# A minibinder against molybdenum cofactor biosynthesis protein B

The starting design, an 80-residue minibinder, lay with its first two helices across loops and helices of molybdenum cofactor biosynthesis protein B from Bacilli. All structures and binding changes described here were computed predictions, not observations.

Target sequence: MEQKSFIKVACSILTISDTRNLDTDTSGQLIQSALETAGHEVISRIVVPDDVTLIKQKINELAVNGSFCLITNGGTGIAKRDFTYEALFATIQQEIPGFGEIFRMLSYEEVGSRAMVSRAFAGFSENGLLLFALPGSSNACQLAMQKLIVPELPHLIAERQK

Starting binder: SEEDVVVELNDEEMNEAFEKFVKLVQDASKLMKKEGLSLEKMKAIVGKFRQRYDQAKNKFALLKKGRKILEKAIKAAKAQ

The two are predicted to dock like this:
Amino acid sequence: MEQKSFIKVACSILTISDTRNLDTDTSGQLIQSALETAGHEVISRIVVPDDVTLIKQKINELAVNGSFCLITNGGTGIAKRDFTYEALFATIQQEIPGFGEIFRMLSYEEVGSRAMVSRAFAGFSENGLLLFALPGSSNACQLAMQKLIVPELPHLIAERQK
Amino acid sequence: SEEDVVVELNDEEMNEAFEKFVKLVQDASKLMKKEGLSLEKMKAIVGKFRQRYDQAKNKFALLKKGRKILEKAIKAAKAQ
């Protein structure tokens, strides 16, 4: 879908990583560039450690900065001690299950069956914030941004305003 | 009231409304931080205002009163 965005959406970006900072956060930089090239506004881009308490705190801070959309990357793995996915998903009141389904379909073409463990998802929180939770790799972020988020973001926000 | 009158917005008007929403929320968040409100209370106030904005039939009428609406909510939250 190549419809140009004419609804400018205020977005924030949260990178979940124990090893990256703002200067080395290739995935967050990629997400920001994709949004800005499409005409959207990035209010904030931050990096937090993979610590559920800090992640929850930062999500709450981003929820009060005026953003309508929050895009996270990292923390969607299936490691036994990784509660980050569950903490992010718990914020969702209304899931958009097609996002994850299509993401994994597209990811399968690049990484094969490994796509099964990629727990990317999207939805609206009870506070009306649109959340996209992405894997941490820049390839996954580029795929999601190029094929799904950028094409659909204006429409998703506009439908919510009806 | 004016808020109940349905106003259809074109894309440029929607962009203007979003811009006003962002500024109102950012100003309110600065005030809430200065007043020492917990992040939980700040999230509840912004969330309720966002929900009201999303559902508003006349978004500009709501936004025009937005500062007063948010300041009243902040005052009420401080009293709790």

Binder helix 1 ran from the target's N-terminal loop, around Ile7, past Phe68 to Val64. Helix 2 came back from target Asn60 and Val64, past the loop carrying Asn127, to Gln161, where binder Lys59 joined in from helix 3. Each mutant was made from the best design so far, called the template.

## The N-terminal loop and the Val64 patch

Asn15Glu changed a helix 1 residue that hydrogen-bonded to the backbone of target Phe6 and Lys8 and rested against Ile7. Judged against the template, the mutant's predicted hold on the target was far looser. Glu15 kept the Ile7 contact but lost the hydrogen bonds. An amide both donates and accepts, so the longer, accept-only glutamate was probably a poor match for this backbone.

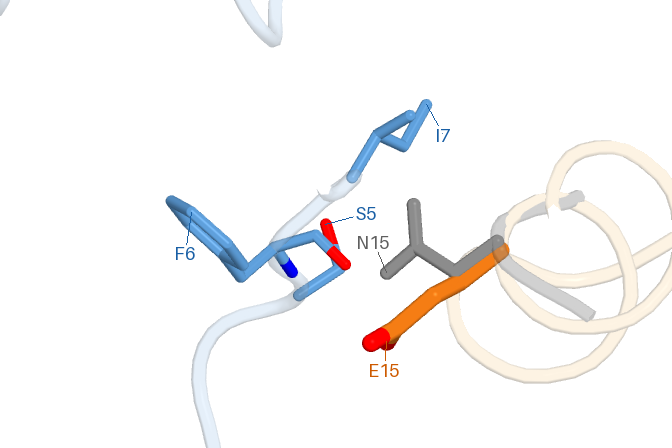
Asn15Glu near target Ser5, Phe6 and Ile7, with the old binder laid onto the new pose (old side chain gray, new orange, target residues blue). In every panel, a dashed line is a polar contact in that particular model; some don't hold up in repeat predictions, and the text doesn't count them.

Val46Trp enlarged a helix 2 residue that sat against target Val64. In the model, it appeared to compromise binding. Trp46 still met Val64, while binder Val25 gained packing with target Phe68, and binder Arg50 with target Asn127. These contacts did not explain the loss, though the indole may have been too bulky.

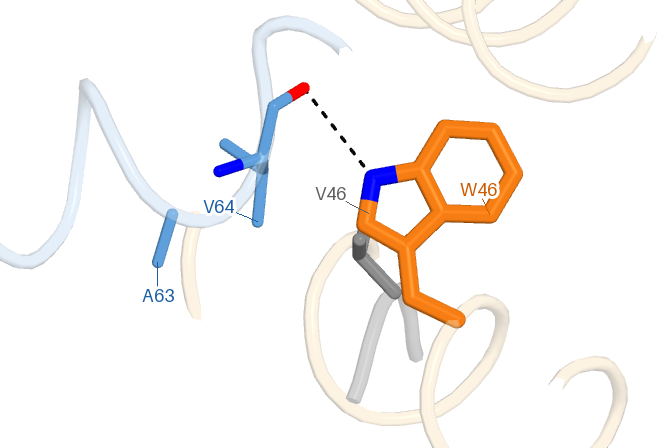
Val46Trp beside target Ala63 and Val64.

## The loops around Gly66 and Asn127

Arg50Lys replaced a helix 2 arginine that hydrogen-bonded to the backbone of target Ala63, Ser67 and Asn127 and leaned on Gly128. The mutant was predicted to bind about as strongly as the template. Lys50 traded those contacts for packing against target Phe68, and binder Val25 shifted from target Gly66 to Phe68. The new packing may have offset the lost bonds.

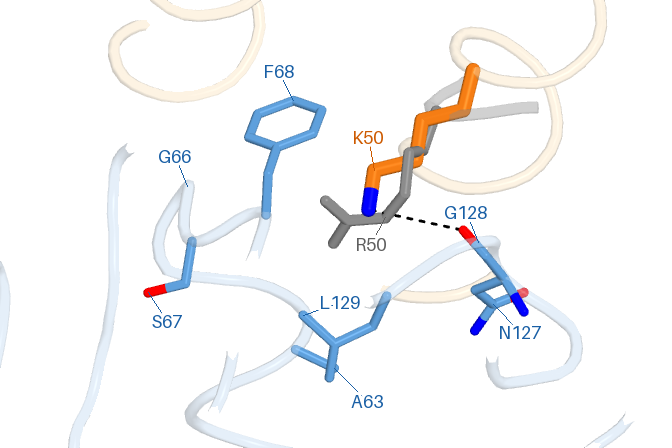
Arg50Lys among target Ala63, Ser67, Phe68, Asn127 and Gly128.

Arg50Gln put a neutral amide in place of the same backbone-binding arginine. The mutation was computed to be neutral for binding. Gln50 kept a hydrogen bond to the backbone of target Asn127, suggesting that this template could manage without the charge if some contact remained.

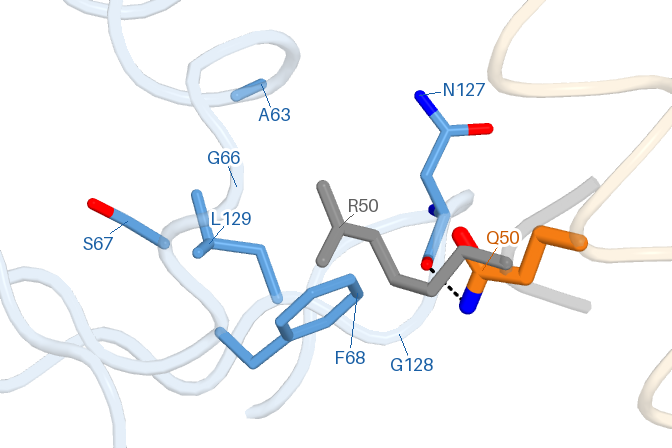
Arg50Gln with target Ala63, Ser67, Asn127 and Gly128.

Val22Asn altered a helix 1 residue that only grazed target Ala10, Ile43, Asn65 and Gly66. Its modelled hold was looser than the template's. Asn22 brushed target Ala10, Gly66 and Phe68 without forming a hydrogen bond, so the cost may have come from partly burying an amide with no partner.

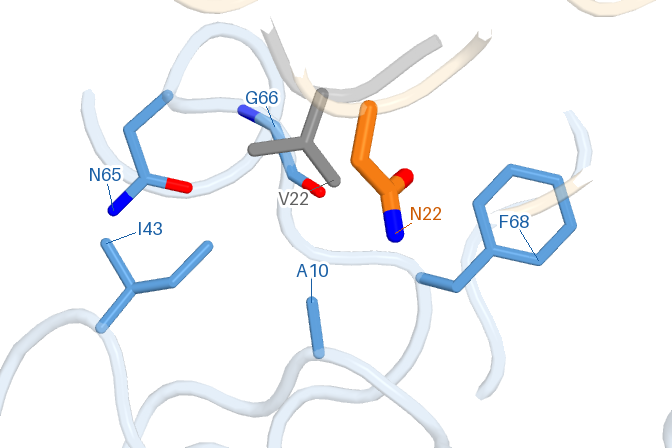
Val22Asn near target Ala10, Ile43, Asn65, Gly66 and Phe68.

Arg50Ala cut the side chain that reached target Ala63, Ser67 and Asn127 back to a methyl group. It appeared to compromise predicted binding severely. The mutant could not be placed reliably on the target, leaving no contacts to interpret. Since lysine and glutamine had been tolerated, alanine was probably too short to supply any substitute contact.

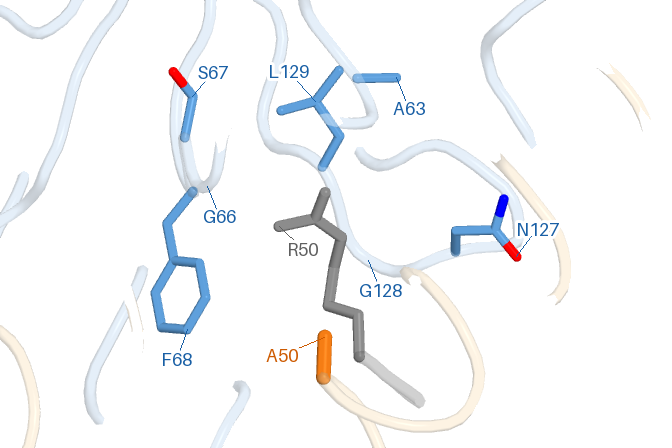
Arg50Ala with target Ala63, Ser67, Phe68 and Asn127.

## The helix face at Asn60

Lys43Val swapped out a helix 2 lysine that hydrogen-bonded to target Asn60 and lay against both Asn60 and Asn127. In the prediction, the mutant seemed to bind far more strongly than the starting design, and it became the template. Val43 packed against target Asn60 and Val64, and binder Val22 settled onto target Gly66. A compact nonpolar group beside Val64 was probably worth more than a hydrogen bond from a flexible, charged chain.

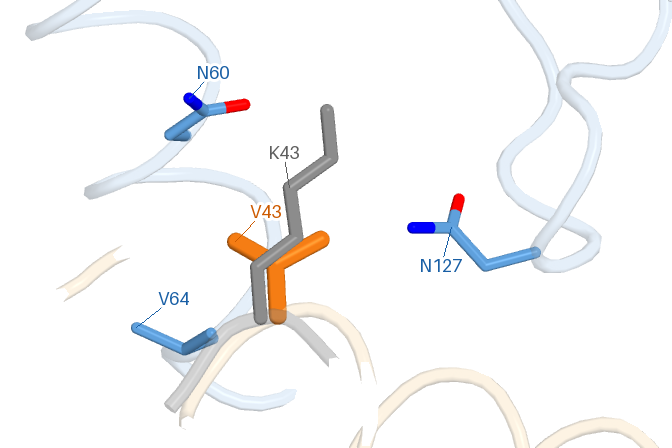
Lys43Val beside target Asn60, Val64 and Asn127.

Val43Trp enlarged that new valine where it met target Asn60 and Val64. The mutation was predicted to be strongly unfavorable for binding. Trp43 touched target Asn60, Ala63 and Asn127 but left Val64, and binder Val22 came off target Gly66. Both lysine and tryptophan reached Asn127 and missed Val64, which suggested that fit mattered more here than hydrophobicity alone.

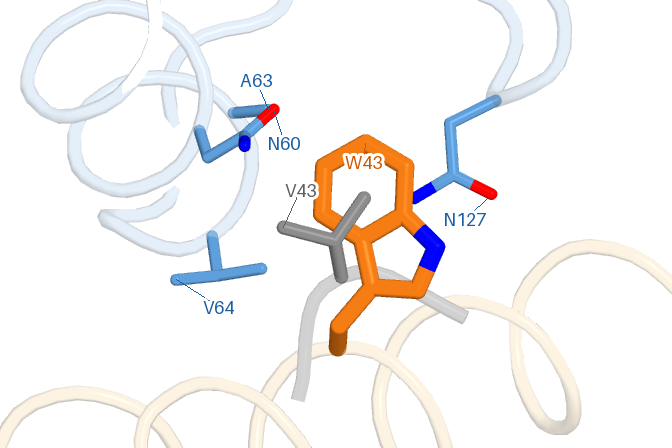
Val43Trp with target Asn60, Ala63, Val64 and Asn127.

## The surface around Phe68

Phe18Trp widened a helix 1 ring nestled among target Ile7, Phe68, Ile157 and Gln161. Against the template, its computed hold was much looser. Trp18 kept those neighbors and added a hydrogen bond to the backbone of target Lys8, while binder Met14, Val22 and Val25 found new packing. However, binder Asn15 lost its own bond to Lys8, and binder Asp11 and Val22 slipped off target Phe6 and Gly66, respectively. The larger ring probably disturbed the seating of helix 1.

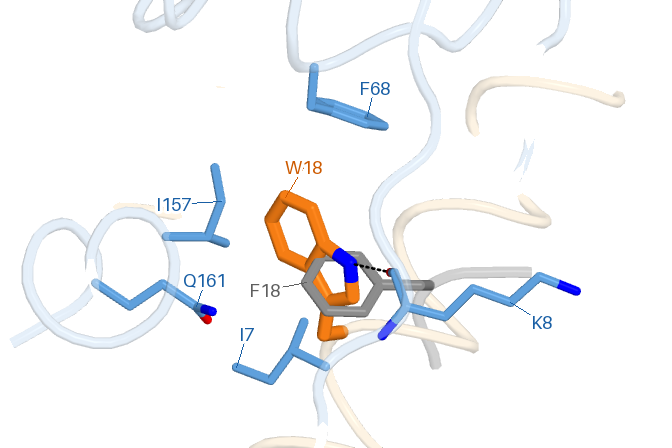
Phe18Trp among target Ile7, Lys8, Phe68, Ile157 and Gln161.

Phe21Ile replaced the helix 1 ring that lay against target Phe68. By the calculation, it appeared to weaken binding greatly, and no dependable bound arrangement emerged. A shorter, branched side chain presumably could not reproduce the contact between the aromatic rings.

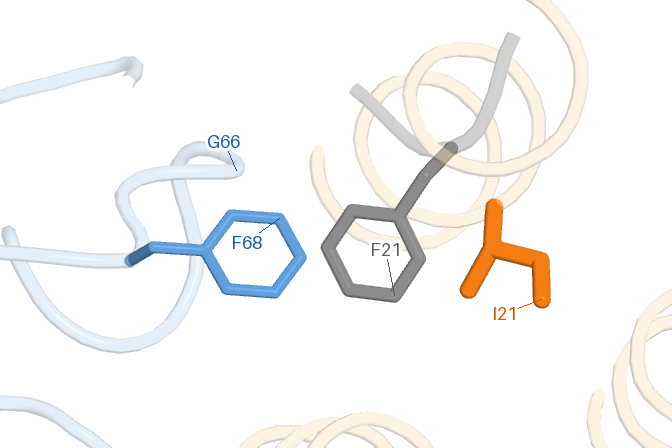
Phe21Ile near target Gly66 and Phe68, with the mutant laid onto the earlier design's pose.

## The rim and the backbone contacts

Glu8Pro changed a binder loop residue that had no lasting contact with the target. The mutant was expected to bind about as strongly as the template. Pro8 made no stable contact either, so neither charge nor flexibility seemed to matter much there.

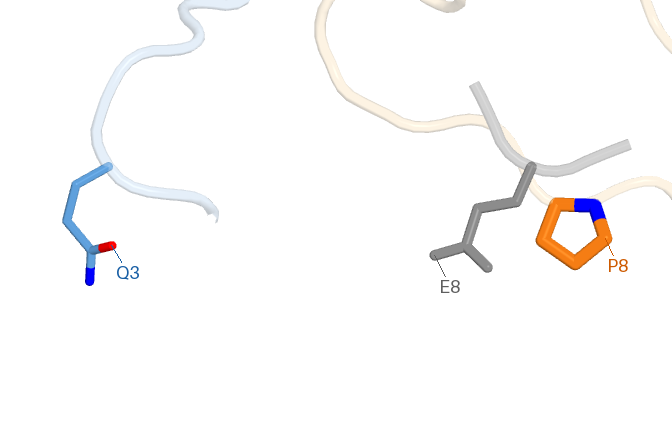
Glu8Pro with target Gln3.

Arg50Gln was then made in the Val43 template, where the arginine bonded to the backbone of target Ala63, Ser67 and Asn127 and touched Phe68 and Gly128. Here it was predicted to be strongly unfavorable. Gln50 only skimmed target Ser67, Phe68 and Asn127 through Leu129, without the Asn127 hydrogen bond it had made alongside binder Lys43. Perhaps Val43 seated helix 2 differently, leaving glutamine short of its partner. Tolerance in one template had not carried over to the next.

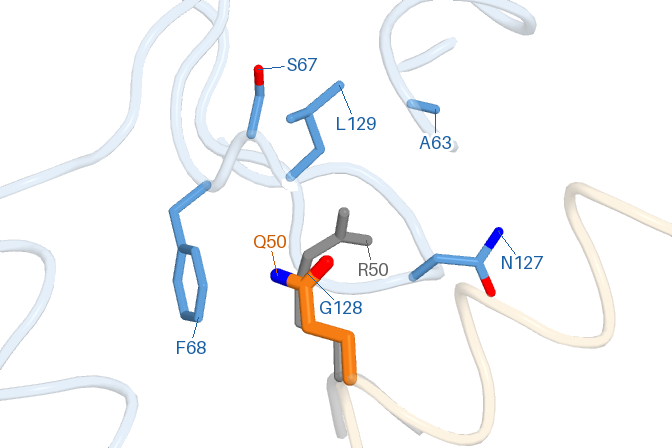
Arg50Gln among target Ala63, Ser67, Phe68, Asn127, Gly128 and Leu129.

Asp11Gln removed a charge early in helix 1, where the aspartate touched target Ser5 and Phe6 and bonded to the Phe6 backbone. The modelled hold was neither firmer nor looser than the template's. Gln11 kept only the packing against Phe6, so the lost contacts, likely exposed to water, seemed to contribute little.

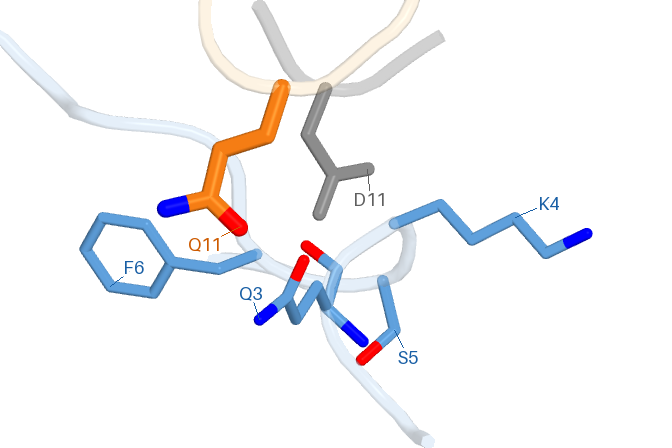
Asp11Gln beside target Gln3, Lys4, Ser5 and Phe6.

## The Gln161 and Val64 ends of the site

Met14Trp enlarged a helix 1 residue that lightly brushed target Ile7 and Gln161. In the model it appeared neutral. Trp14 packed against both residues, but the added contact brought no evident benefit, possibly because fitting the ring cost as much as it returned.

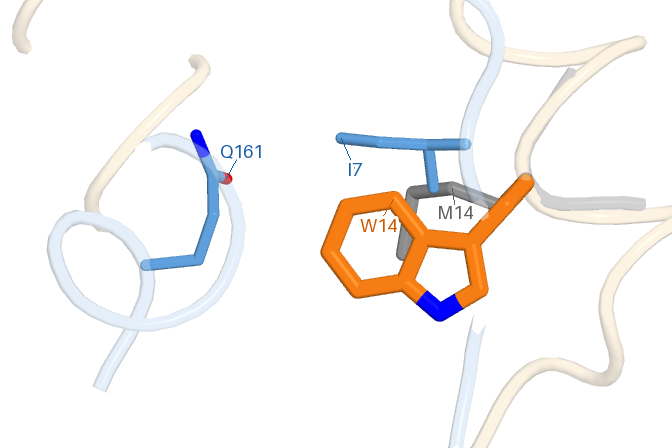
Met14Trp with target Ile7 and Gln161.

Asp54His replaced a helix 2 aspartate that touched and hydrogen-bonded to target Gln161. The mutant's predicted binding was about as strong as the template's. His54 retained those interactions, bonded to the backbone of target Gly128 and spread over Phe68, Gly128 and Arg160. The contacts did not explain why this richer network gave no gain.

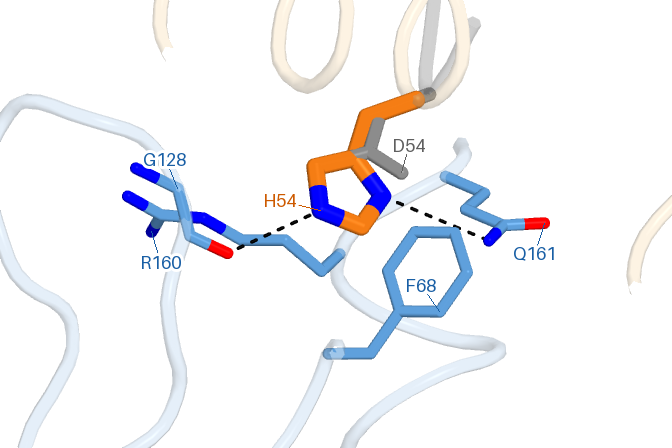
Asp54His among target Phe68, Gly128, Arg160 and Gln161.

Met42Ile introduced a branched side chain where helix 2 rested on target Val64. The mutation was neutral for computed binding. Ile42 met the same valine, suggesting that either medium-sized nonpolar residue could cover it.

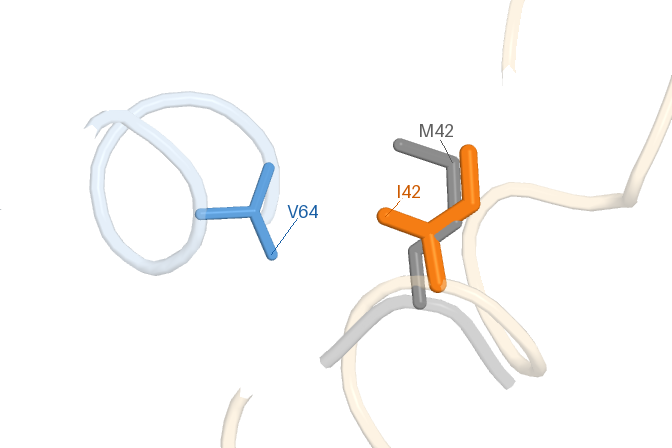
Met42Ile beside target Val64.

Phe18Asn put a small amide in place of the ring that contacted target Ile7, Phe68, Ile157 and Gln161. Judged against the template, its predicted hold was firmer, and the mutation was kept. Asn18 gave up Ile7 and Ile157, stayed against Phe68 and hydrogen-bonded to Gln161. Binder Lys59 gained a bond to the Gln161 backbone, while binder Asp54 lost its bond to that residue. Taken with the tryptophan result, this suggested that a small polar partner for Gln161 suited the position better than aromatic bulk.

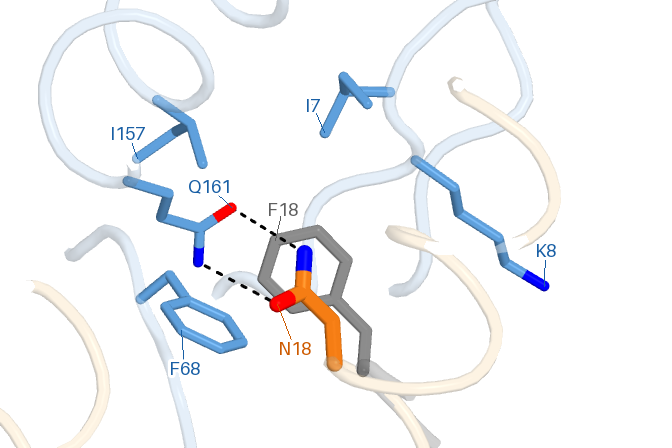
Phe18Asn among target Ile7, Lys8, Phe68, Ile157 and Gln161.

## The interface as a whole

The best design was Phe18Asn+Lys43Val, predicted to bind far better than the start, with a confidently modelled interface.

Final binder: SEEDVVVELNDEEMNEANEKFVKLVQDASKLMKKEGLSLEKMVAIVGKFRQRYDQAKNKFALLKKGRKILEKAIKAAKAQ

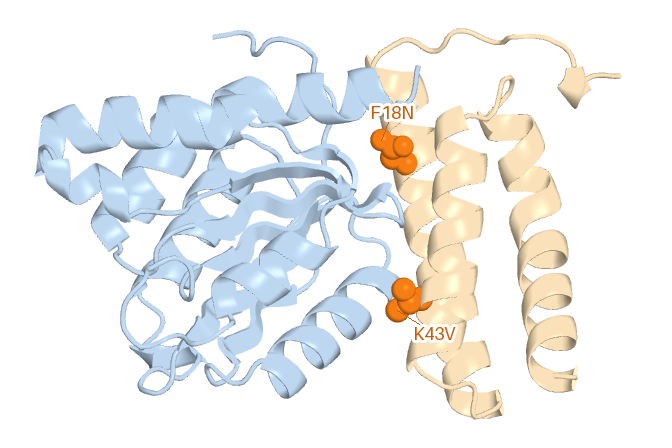
The final complex, with the target pale blue, the binder pale orange and the side chains changed by Phe18Asn+Lys43Val as orange spheres.

The predictions favored a binder that covered target Val64 and Phe68 with well-fitted nonpolar groups and offered hydrogen bonds to the surrounding backbone. On helix 2, that meant compact valines at 43 and 46, methionine or isoleucine at 42, and arginine at 50 to reach the backbone of target Ala63, Ser67 and Asn127. On helix 1, it meant asparagine at 15 for the target's N-terminal loop, asparagine at 18 for target Gln161, an aromatic ring at 21 for target Phe68, and a small nonpolar residue at 22.

Binder positions 8, 11, 14 and 54 each tolerated the one substitution tried, and extra contacts alone were no promise of improvement. The predictions disfavored tryptophan at 18, 43 or 46, glutamate at 15, isoleucine at 21 and asparagine at 22. They also argued against shortening Arg50 to alanine or, once Val43 was in place, to glutamine.